Researcher: The target is a DUF7713 domain-containing protein from Carboxylicivirga, possibly just one domain: MNKSISNSPLEDGYDFHITDNSSEKYHFRILTFPVPSGIFTEAVEVIEENPTNSPRIYSHLSGFDADIEQMELELKAKIQKGINQRHIDEVDGHLEINDNDIIRGRIDHDDNLDSAFDTCLAIDGRKVTIEQFVEMLQAYPMNDFKFEVKDRTLGE

The starting design is an 86-residue minibinder: MNKGDTPEELKKKAEKYVKEQGEALGLEDDELFKEFAEELKKLDFSNKKEVKKFLNKYYSKFLKKFMPSVISSQLSHMLNYLIHMI

The predicted pose of the binder on its target:
């Protein structure tokens, strides 16, 4: 059998260190590999597990004939943009949507939170319970919103 | 790609791949990995939305358990491979 794709899941990626506009430092692990639908590249933030942190994750999917160096450059641009986007502030122990009035994040799962729900949100590198999200919305009565869920498997 | 594969054929491919990855990573006895493998056997692969929901749930669980280890990156590889198989 021809081994054109690695049989070992231990292929190493590489570490990527980057700074946001406020001089905060971030550490990502970048890995690029073939999947059945093309070439996939993913960056996962390297952080220690704790109850309030959620790793940032960025990805990109391209065809099998993609230029891998360009894929990774695009991913790094996504990282730079993402770490500079801020959505929430903490004021006196409570989370608030900041003056940009936009939330971006990932819908996530954690069954060990102080929450009635196993669903949580990852926003600005933080774990946000559904209860906390509802609390933030209380500042916006009579305002309109748009809610859109993007399928992460499409590489967008 | 699932070109020409039935849901049953895809499921067998996924189960084989998960077993091979578990052996390669030394995770045969890890309780979370065993749970993942056993729950995978129960899935109806004709319901692609439910299979993707399942895979994404375990991606989150594996990140939580194994971050920031090299094993976490390899499990991310396995799960992204499976997600794009569907």
């Amino acid at each position: 059998m021809n081994k054109s794709i690695s049989n070992s899941p231990l292929e190493d990626g590489y570490d990527f260190h980057i700074t946001d506009n406020s001089s905060e430092k971030y550490h990502f692990r970048i890995l690029t590999f073939p999947v059945p639908s093309g070439i996939f590249t993913e960056a996962v933030e390297v952080i220690e597990e704790n109850p309030t942190n959620s790793p940032r994750i960025y990805s990109h999917l391209s065809g099998f004939d993609a230029d891998i160096e360009q894929m990774e450059l695009e991913l790094k641009a996504k990282i730079q943009k993402g770490i500079n986007q801020r959505h929430i502030d903490e004021v006196d122990g409570h989370l608030e949507i900041n003056d940009n009035d936009i939330i971006r994040g990932r819908i996530d799962h954690d069954d060990n939170l102080d929450s009635a729900f196993d669903t949580c949100l990852a926003i600005d590198g933080r774990k946000v319970t559904i209860e906390q999200f509802v609390e933030m919305l209380q500042a916006y009565p009579m305002n309109d919103f748009k809610f859109e869920v993007k399928d992460r498997t499409l590489g967008e | 790609m699932n070109k020409g594969d039935t849901p049953e054929e895809l499921k067998k491919k996924a189960e084989k791949y998960v077993k091979e990855q578990g052996e390669a990573l030394g995770l045969e006895d890890d309780e979370l990995f065993k749970e993942f493998a056993e729950e995978l056997k129960k899935l109806d692969f004709s319901n692609k939305k439910e299979v993707k929901k399942f895979l994404n749930k375990y991606y989150s669980k594996f990140l939580k358990k194994f971050m920031p280890s090299v094993i976490s990156s390899q499990l991310s590889h396995m799960l992204n491979y499976l997600i794009h198989m569907i």

Where does it sit?

Modeller: Mainly its third and fourth helices meet a target surface of strands and loops. Target Phe33, Val35, Pro36 and Phe40 offer nonpolar contact beside Glu42, while Asp108, Asp110 and Asp111 form an acidic patch around His109. All structures and binding outcomes here are predictions, with no measurements behind them.

Researcher: The first round mutates binder methionine 67 and histidine 84, both to arginine. What happens?

Modeller: Computed binding goes down sharply. Met67, in a loop, only grazes the target, but His84, on helix 4, nestles among target Val35, Phe40 and Leu61 and hydrogen-bonds to Ser37. A long, charged chain may suit that niche poorly, though the variant has no reliable pose.

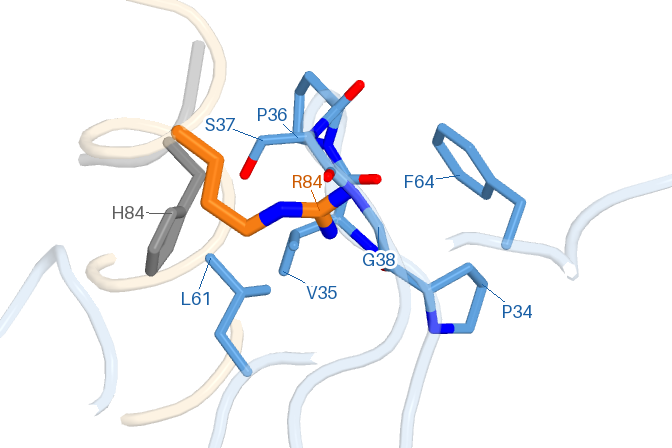
Histidine 84 to arginine, overlaid on the earlier pose near target Val35, Ser37 and Leu61, with the old side chain gray, the new orange and the target blue. Throughout, dashed lines are the polar contacts of just the one model drawn; the discussion ignores those that don't recur across predictions.

Researcher: Serine 60 to glutamine, with glutamine 74 to tryptophan?

Modeller: The predicted effect is negative. Ser60, on helix 3, hydrogen-bonds to target Asp108 and the His109 backbone; Gln74, on helix 4, touches target Pro9 and Leu10 and bonds to the Glu11 backbone. The variant's placement is uncertain, leaving the cause open.

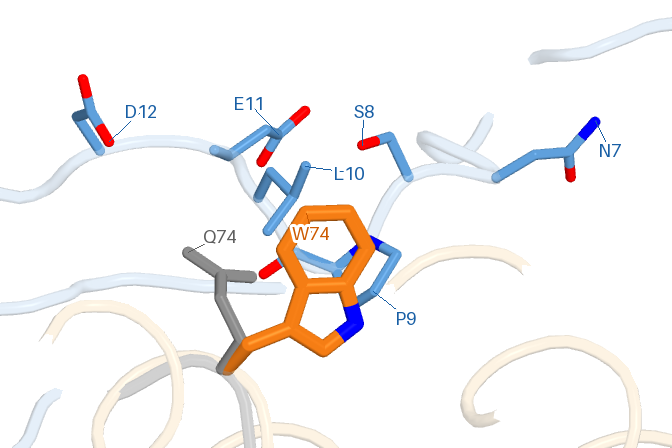
Glutamine 74 to tryptophan, overlaid on the earlier pose near target Pro9, Leu10 and Glu11.

Researcher: Lysine 57 to arginine, and serine 60 to tyrosine?

Modeller: Computed binding hardly moves, so the baseline stays. Arg57 keeps lysine's contact with target His109. Tyr60 gives up serine's hydrogen bonds but lies against target Asp108, His109 and Asp110, perhaps a fair exchange.

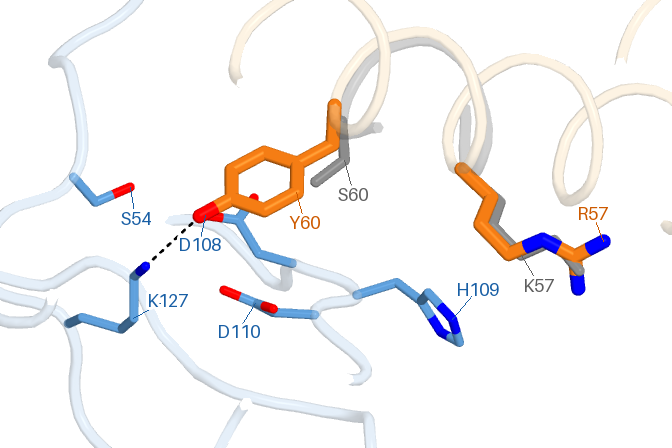
Serine 60 to tyrosine and lysine 57 to arginine, beside target Asp108, His109 and Asp110.

Researcher: Leucine 63 to alanine, plus tyrosine 81 to glutamate?

Modeller: The calculation strongly disfavors this pair. Leu63, on helix 3, brushes target Val44 and Ile57; Tyr81, on helix 4, covers target Val35 and Pro36. No dependable pose emerges, but shrinking one and charging the other plausibly sacrifices nonpolar contact.

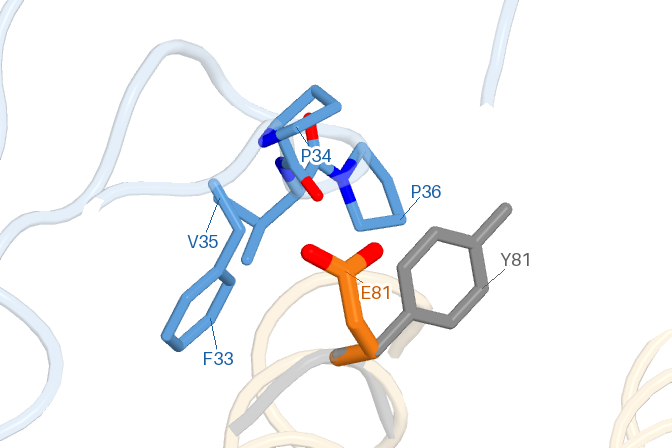
Tyrosine 81 to glutamate, overlaid on the earlier pose near target Val35 and Pro36.

Researcher: Methionine 67 to isoleucine, and histidine 84 to lysine?

Modeller: This is a poorer predicted binder, again without a trustworthy pose. Lysine, like arginine, replaces a ring with a flexible cation in a largely nonpolar niche, although position 67 changes both times and could share responsibility.

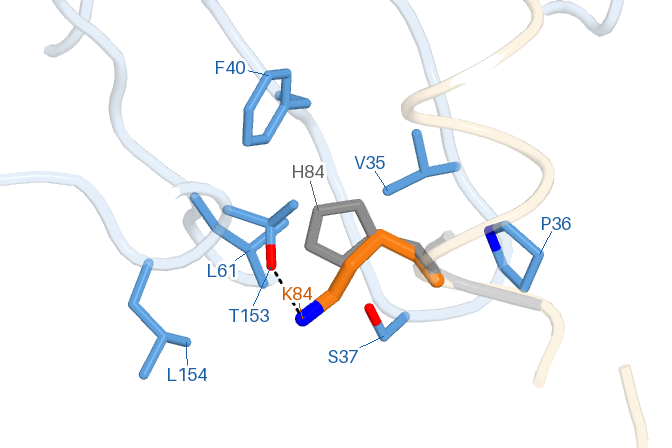
Histidine 84 to lysine, near target Val35, Ser37, Phe40 and Leu61.

Researcher: Lysine 52 to isoleucine, with tyrosine 81 to tryptophan?

Modeller: The predicted effect is neutral, and neither is kept. Lys52, on helix 3, only skims target Asp151 and Thr153, and isoleucine makes no lasting contact. Trp81 covers target Val35 and Pro36 as tyrosine does.

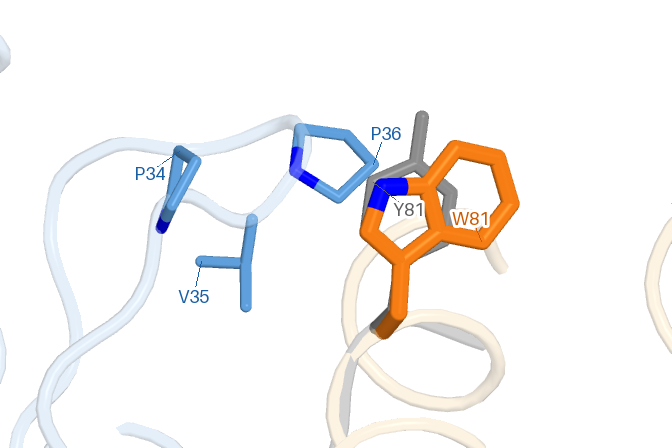
Tyrosine 81 to tryptophan, beside target Val35 and Pro36.

Researcher: Lysine 64 to glutamine, and serine 76 to arginine?

Modeller: This variant is predicted to bind more tightly and becomes the baseline. On helix 3, Lys64 pairs with target Asp110 but sits near positive Lys127; neutral glutamine sheds both charge interactions and hydrogen-bonds to the target's His109 backbone. On helix 4, arginine reaches where serine scarcely does, forming a salt bridge with target Glu42 and touching Val44. Either could explain the gain.

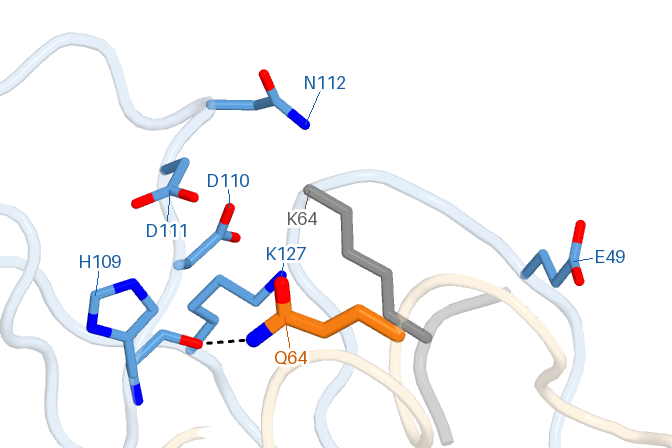
Lysine 64 to glutamine, near target His109, Asp110 and Lys127.

Researcher: Serine 73 to aspartate, with asparagine 80 to histidine?

Modeller: Computed binding goes up, and both helix 4 mutations join the baseline. Ser73 merely brushes target Leu31; aspartate rests against it and forms a salt bridge with target Arg29. His80 loses asparagine's hydrogen bond to target Arg152 but keeps the one to Glu42, its ring lying against Phe33 and Phe40. Their contributions can't be separated.

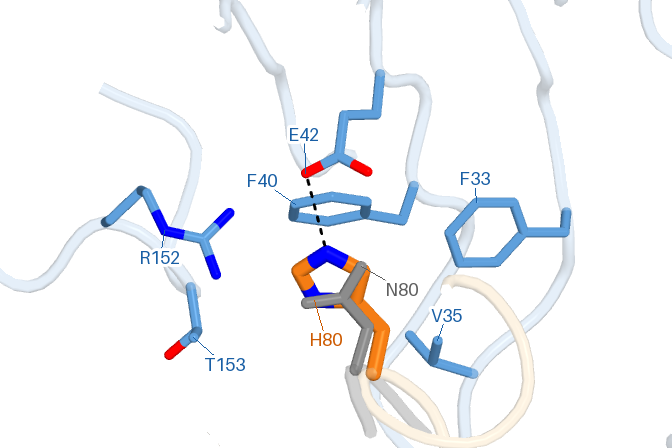
Asparagine 80 to histidine, among target Phe33, Phe40, Glu42 and Arg152.

Researcher: Glutamine 74 to phenylalanine, and arginine 76 to glutamate?

Modeller: The predicted effect is strongly negative. Gln74 by now hardly reaches the target, and phenylalanine finds no stable partner. Glu76 touches target Leu31 and Phe33, but replaces the salt bridge to Glu42 with neighbouring negative charges, the likelier cause.

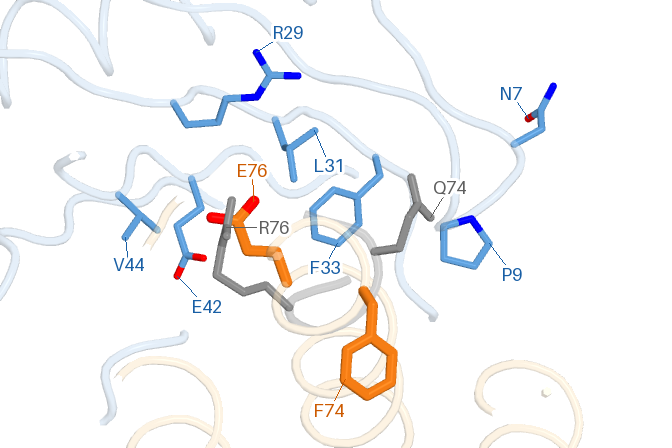
Arginine 76 to glutamate and glutamine 74 to phenylalanine, with target Pro9, Leu31, Phe33 and Glu42.

Researcher: Glutamine 74 and tyrosine 81, both to methionine?

Modeller: Predicted binding is about level, so the baseline stands. Met74 makes no persistent contact, while Met81 still covers target Val35 and Pro36, suggesting that patch needs nonpolar bulk but not necessarily a ring.

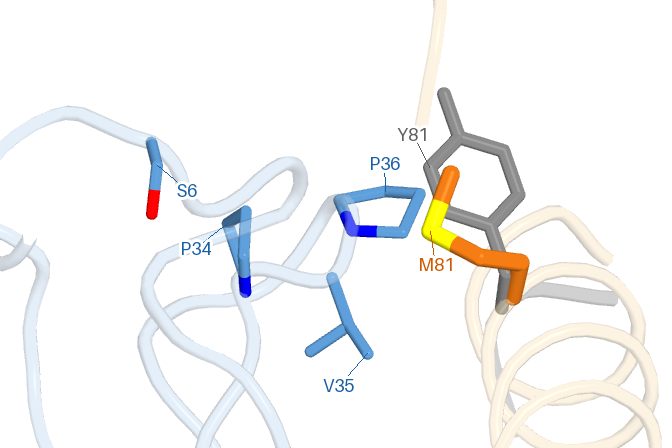
Tyrosine 81 to methionine, beside target Val35 and Pro36.

Researcher: Proline 68 to lysine, plus histidine 80 to phenylalanine?

Modeller: This design is predicted to bind much more weakly. In the loop, Lys68 keeps proline's contact with target Val46, loses Arg29 and gains a salt bridge to Glu48. Phe80 touches more of the target than histidine but cannot hydrogen-bond to Glu42. Crowding that carboxylate with a nonpolar ring may be costly, as may losing proline's rigidity.

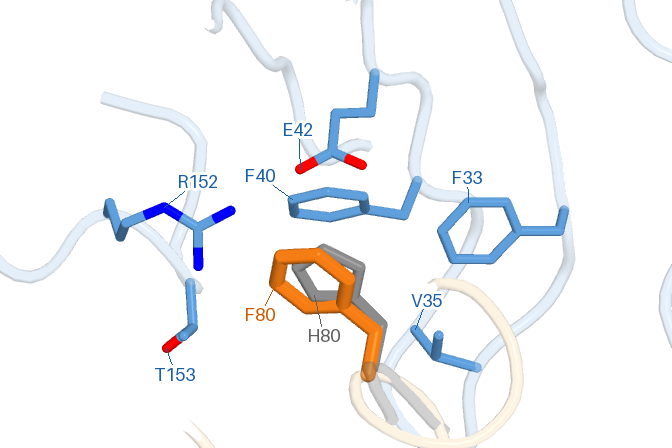
Histidine 80 to phenylalanine, among target Phe33, Phe40 and Glu42.

Researcher: Tyrosine 17 to phenylalanine, with proline 68 to isoleucine?

Modeller: Computed binding is essentially unchanged; neither carries forward. Position 17, on helix 1, has no sustained target contact either way. Ile68 retains target Arg29 and Val46 and adds Val44, so proline itself seems dispensable.

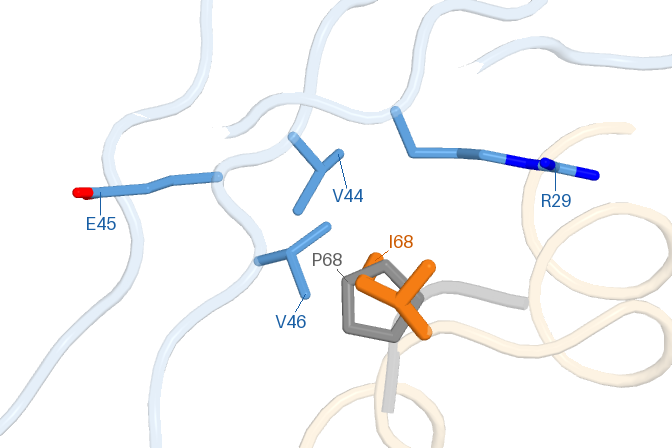
Proline 68 to isoleucine, near target Arg29, Val44 and Val46.

Researcher: Tyrosine 17 to arginine, and leucine 63 to methionine?

Modeller: The calculation disfavors them. Arg17 gains a hydrogen bond to the target's Asn7 backbone, but Met63 loses the hold leucine now has on target Val44 and Pro55. Binder Tyr59 also slips off target Ile57. Leucine's branched shape may fit better.

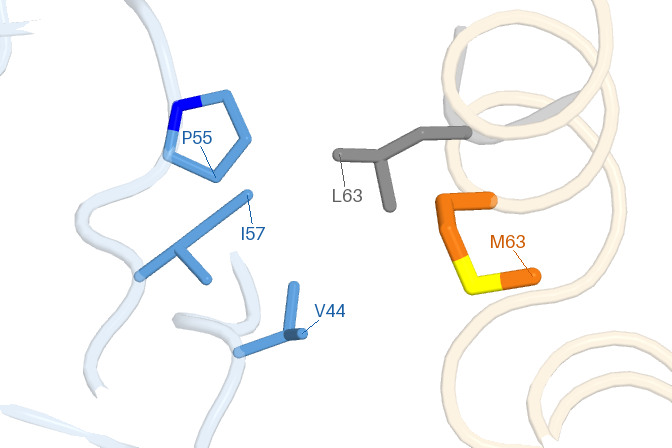
Leucine 63 to methionine, near target Val44, Pro55 and Ile57.

Researcher: Tyrosine 17 and serine 60, both to phenylalanine?

Modeller: The predicted effect is negligible, and the baseline remains. Phe17 again has no steady partner. Phe60 trades serine's hydrogen bonds for contact with target Ile57 and Arg106, another apparently even exchange.

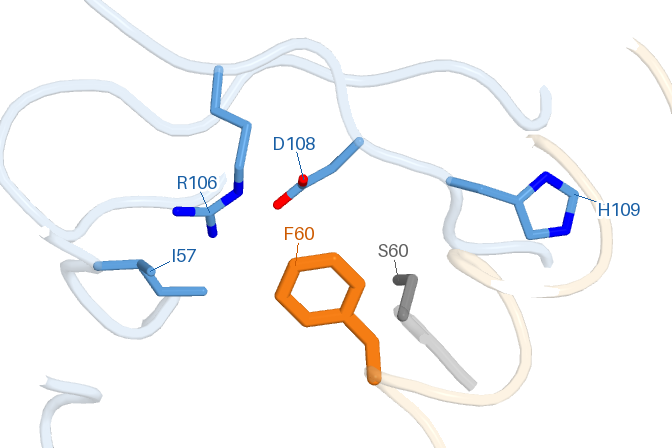
Serine 60 to phenylalanine, near target Ile57, Arg106 and Asp108.

Researcher: Serine 60 to glutamate, with proline 68 to isoleucine?

Modeller: Computed binding goes down. Ile68 repeats its contacts from the earlier neutral round, which points toward Glu60. It keeps the hydrogen bond to the target's His109 backbone but puts negative charge beside Asp108, and binder Gln64 loses its own bond to His109.

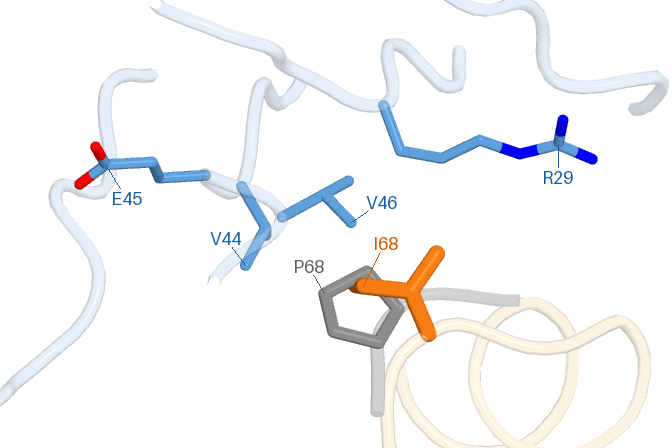
Proline 68 to isoleucine, beside target Arg29, Val44 and Val46.

Researcher: Tyrosine 17 to leucine, and glutamine 74 to arginine?

Modeller: The result is a better predicted binder, and both are kept. Gln74 only grazes target Asn7 and Pro9, and neither new side chain contacts the target consistently, so the contacts don't explain the gain.

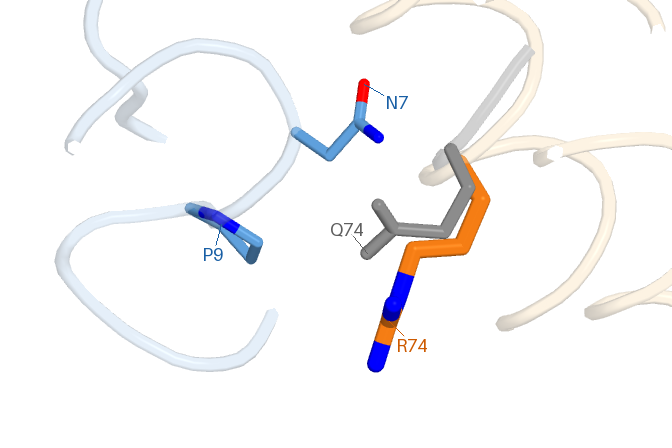
Glutamine 74 to arginine, near target Asn7 and Pro9.

Researcher: Which design is best overall?

Modeller: That last one, carrying Leu17, Gln64, Asp73, Arg74, Arg76 and His80. It is a far better predicted binder than the start, with a confidently modelled interface: MNKGDTPEELKKKAEKLVKEQGEALGLEDDELFKEFAEELKKLDFSNKKEVKKFLNKYYSKFLQKFMPSVISDRLRHMLHYLIHMI

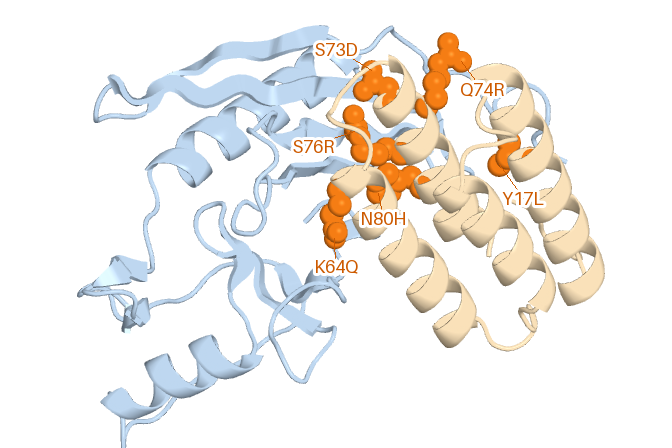
The final complex, target pale blue and binder pale orange, with side chains that differ from the start as orange spheres.

Researcher: What does this target want from a binder?

Modeller: The predictions favor matched charges around a nonpolar centre, bearing in mind that mutations come in pairs. On helix 4, that means Asp73 facing target Arg29, Arg76 facing Glu42, and His80 offering both a ring for the target's phenylalanines and a hydrogen bond to Glu42. His84 suits the niche by target Val35 and Ser37, and position 81 takes tyrosine, tryptophan or methionine over Pro36.

On helix 3, they favor Leu63 against target Val44 and Pro55, neutral Gln64 by His109, and serine or an aromatic at 60, with Tyr59 remaining bonded to target Glu42. Loop position 68 accepts proline or isoleucine.

The disfavored designs suggest avoiding glutamate at 60, 76 or 81, arginine or lysine at 84, alanine or methionine at 63, and Phe80 together with Lys68.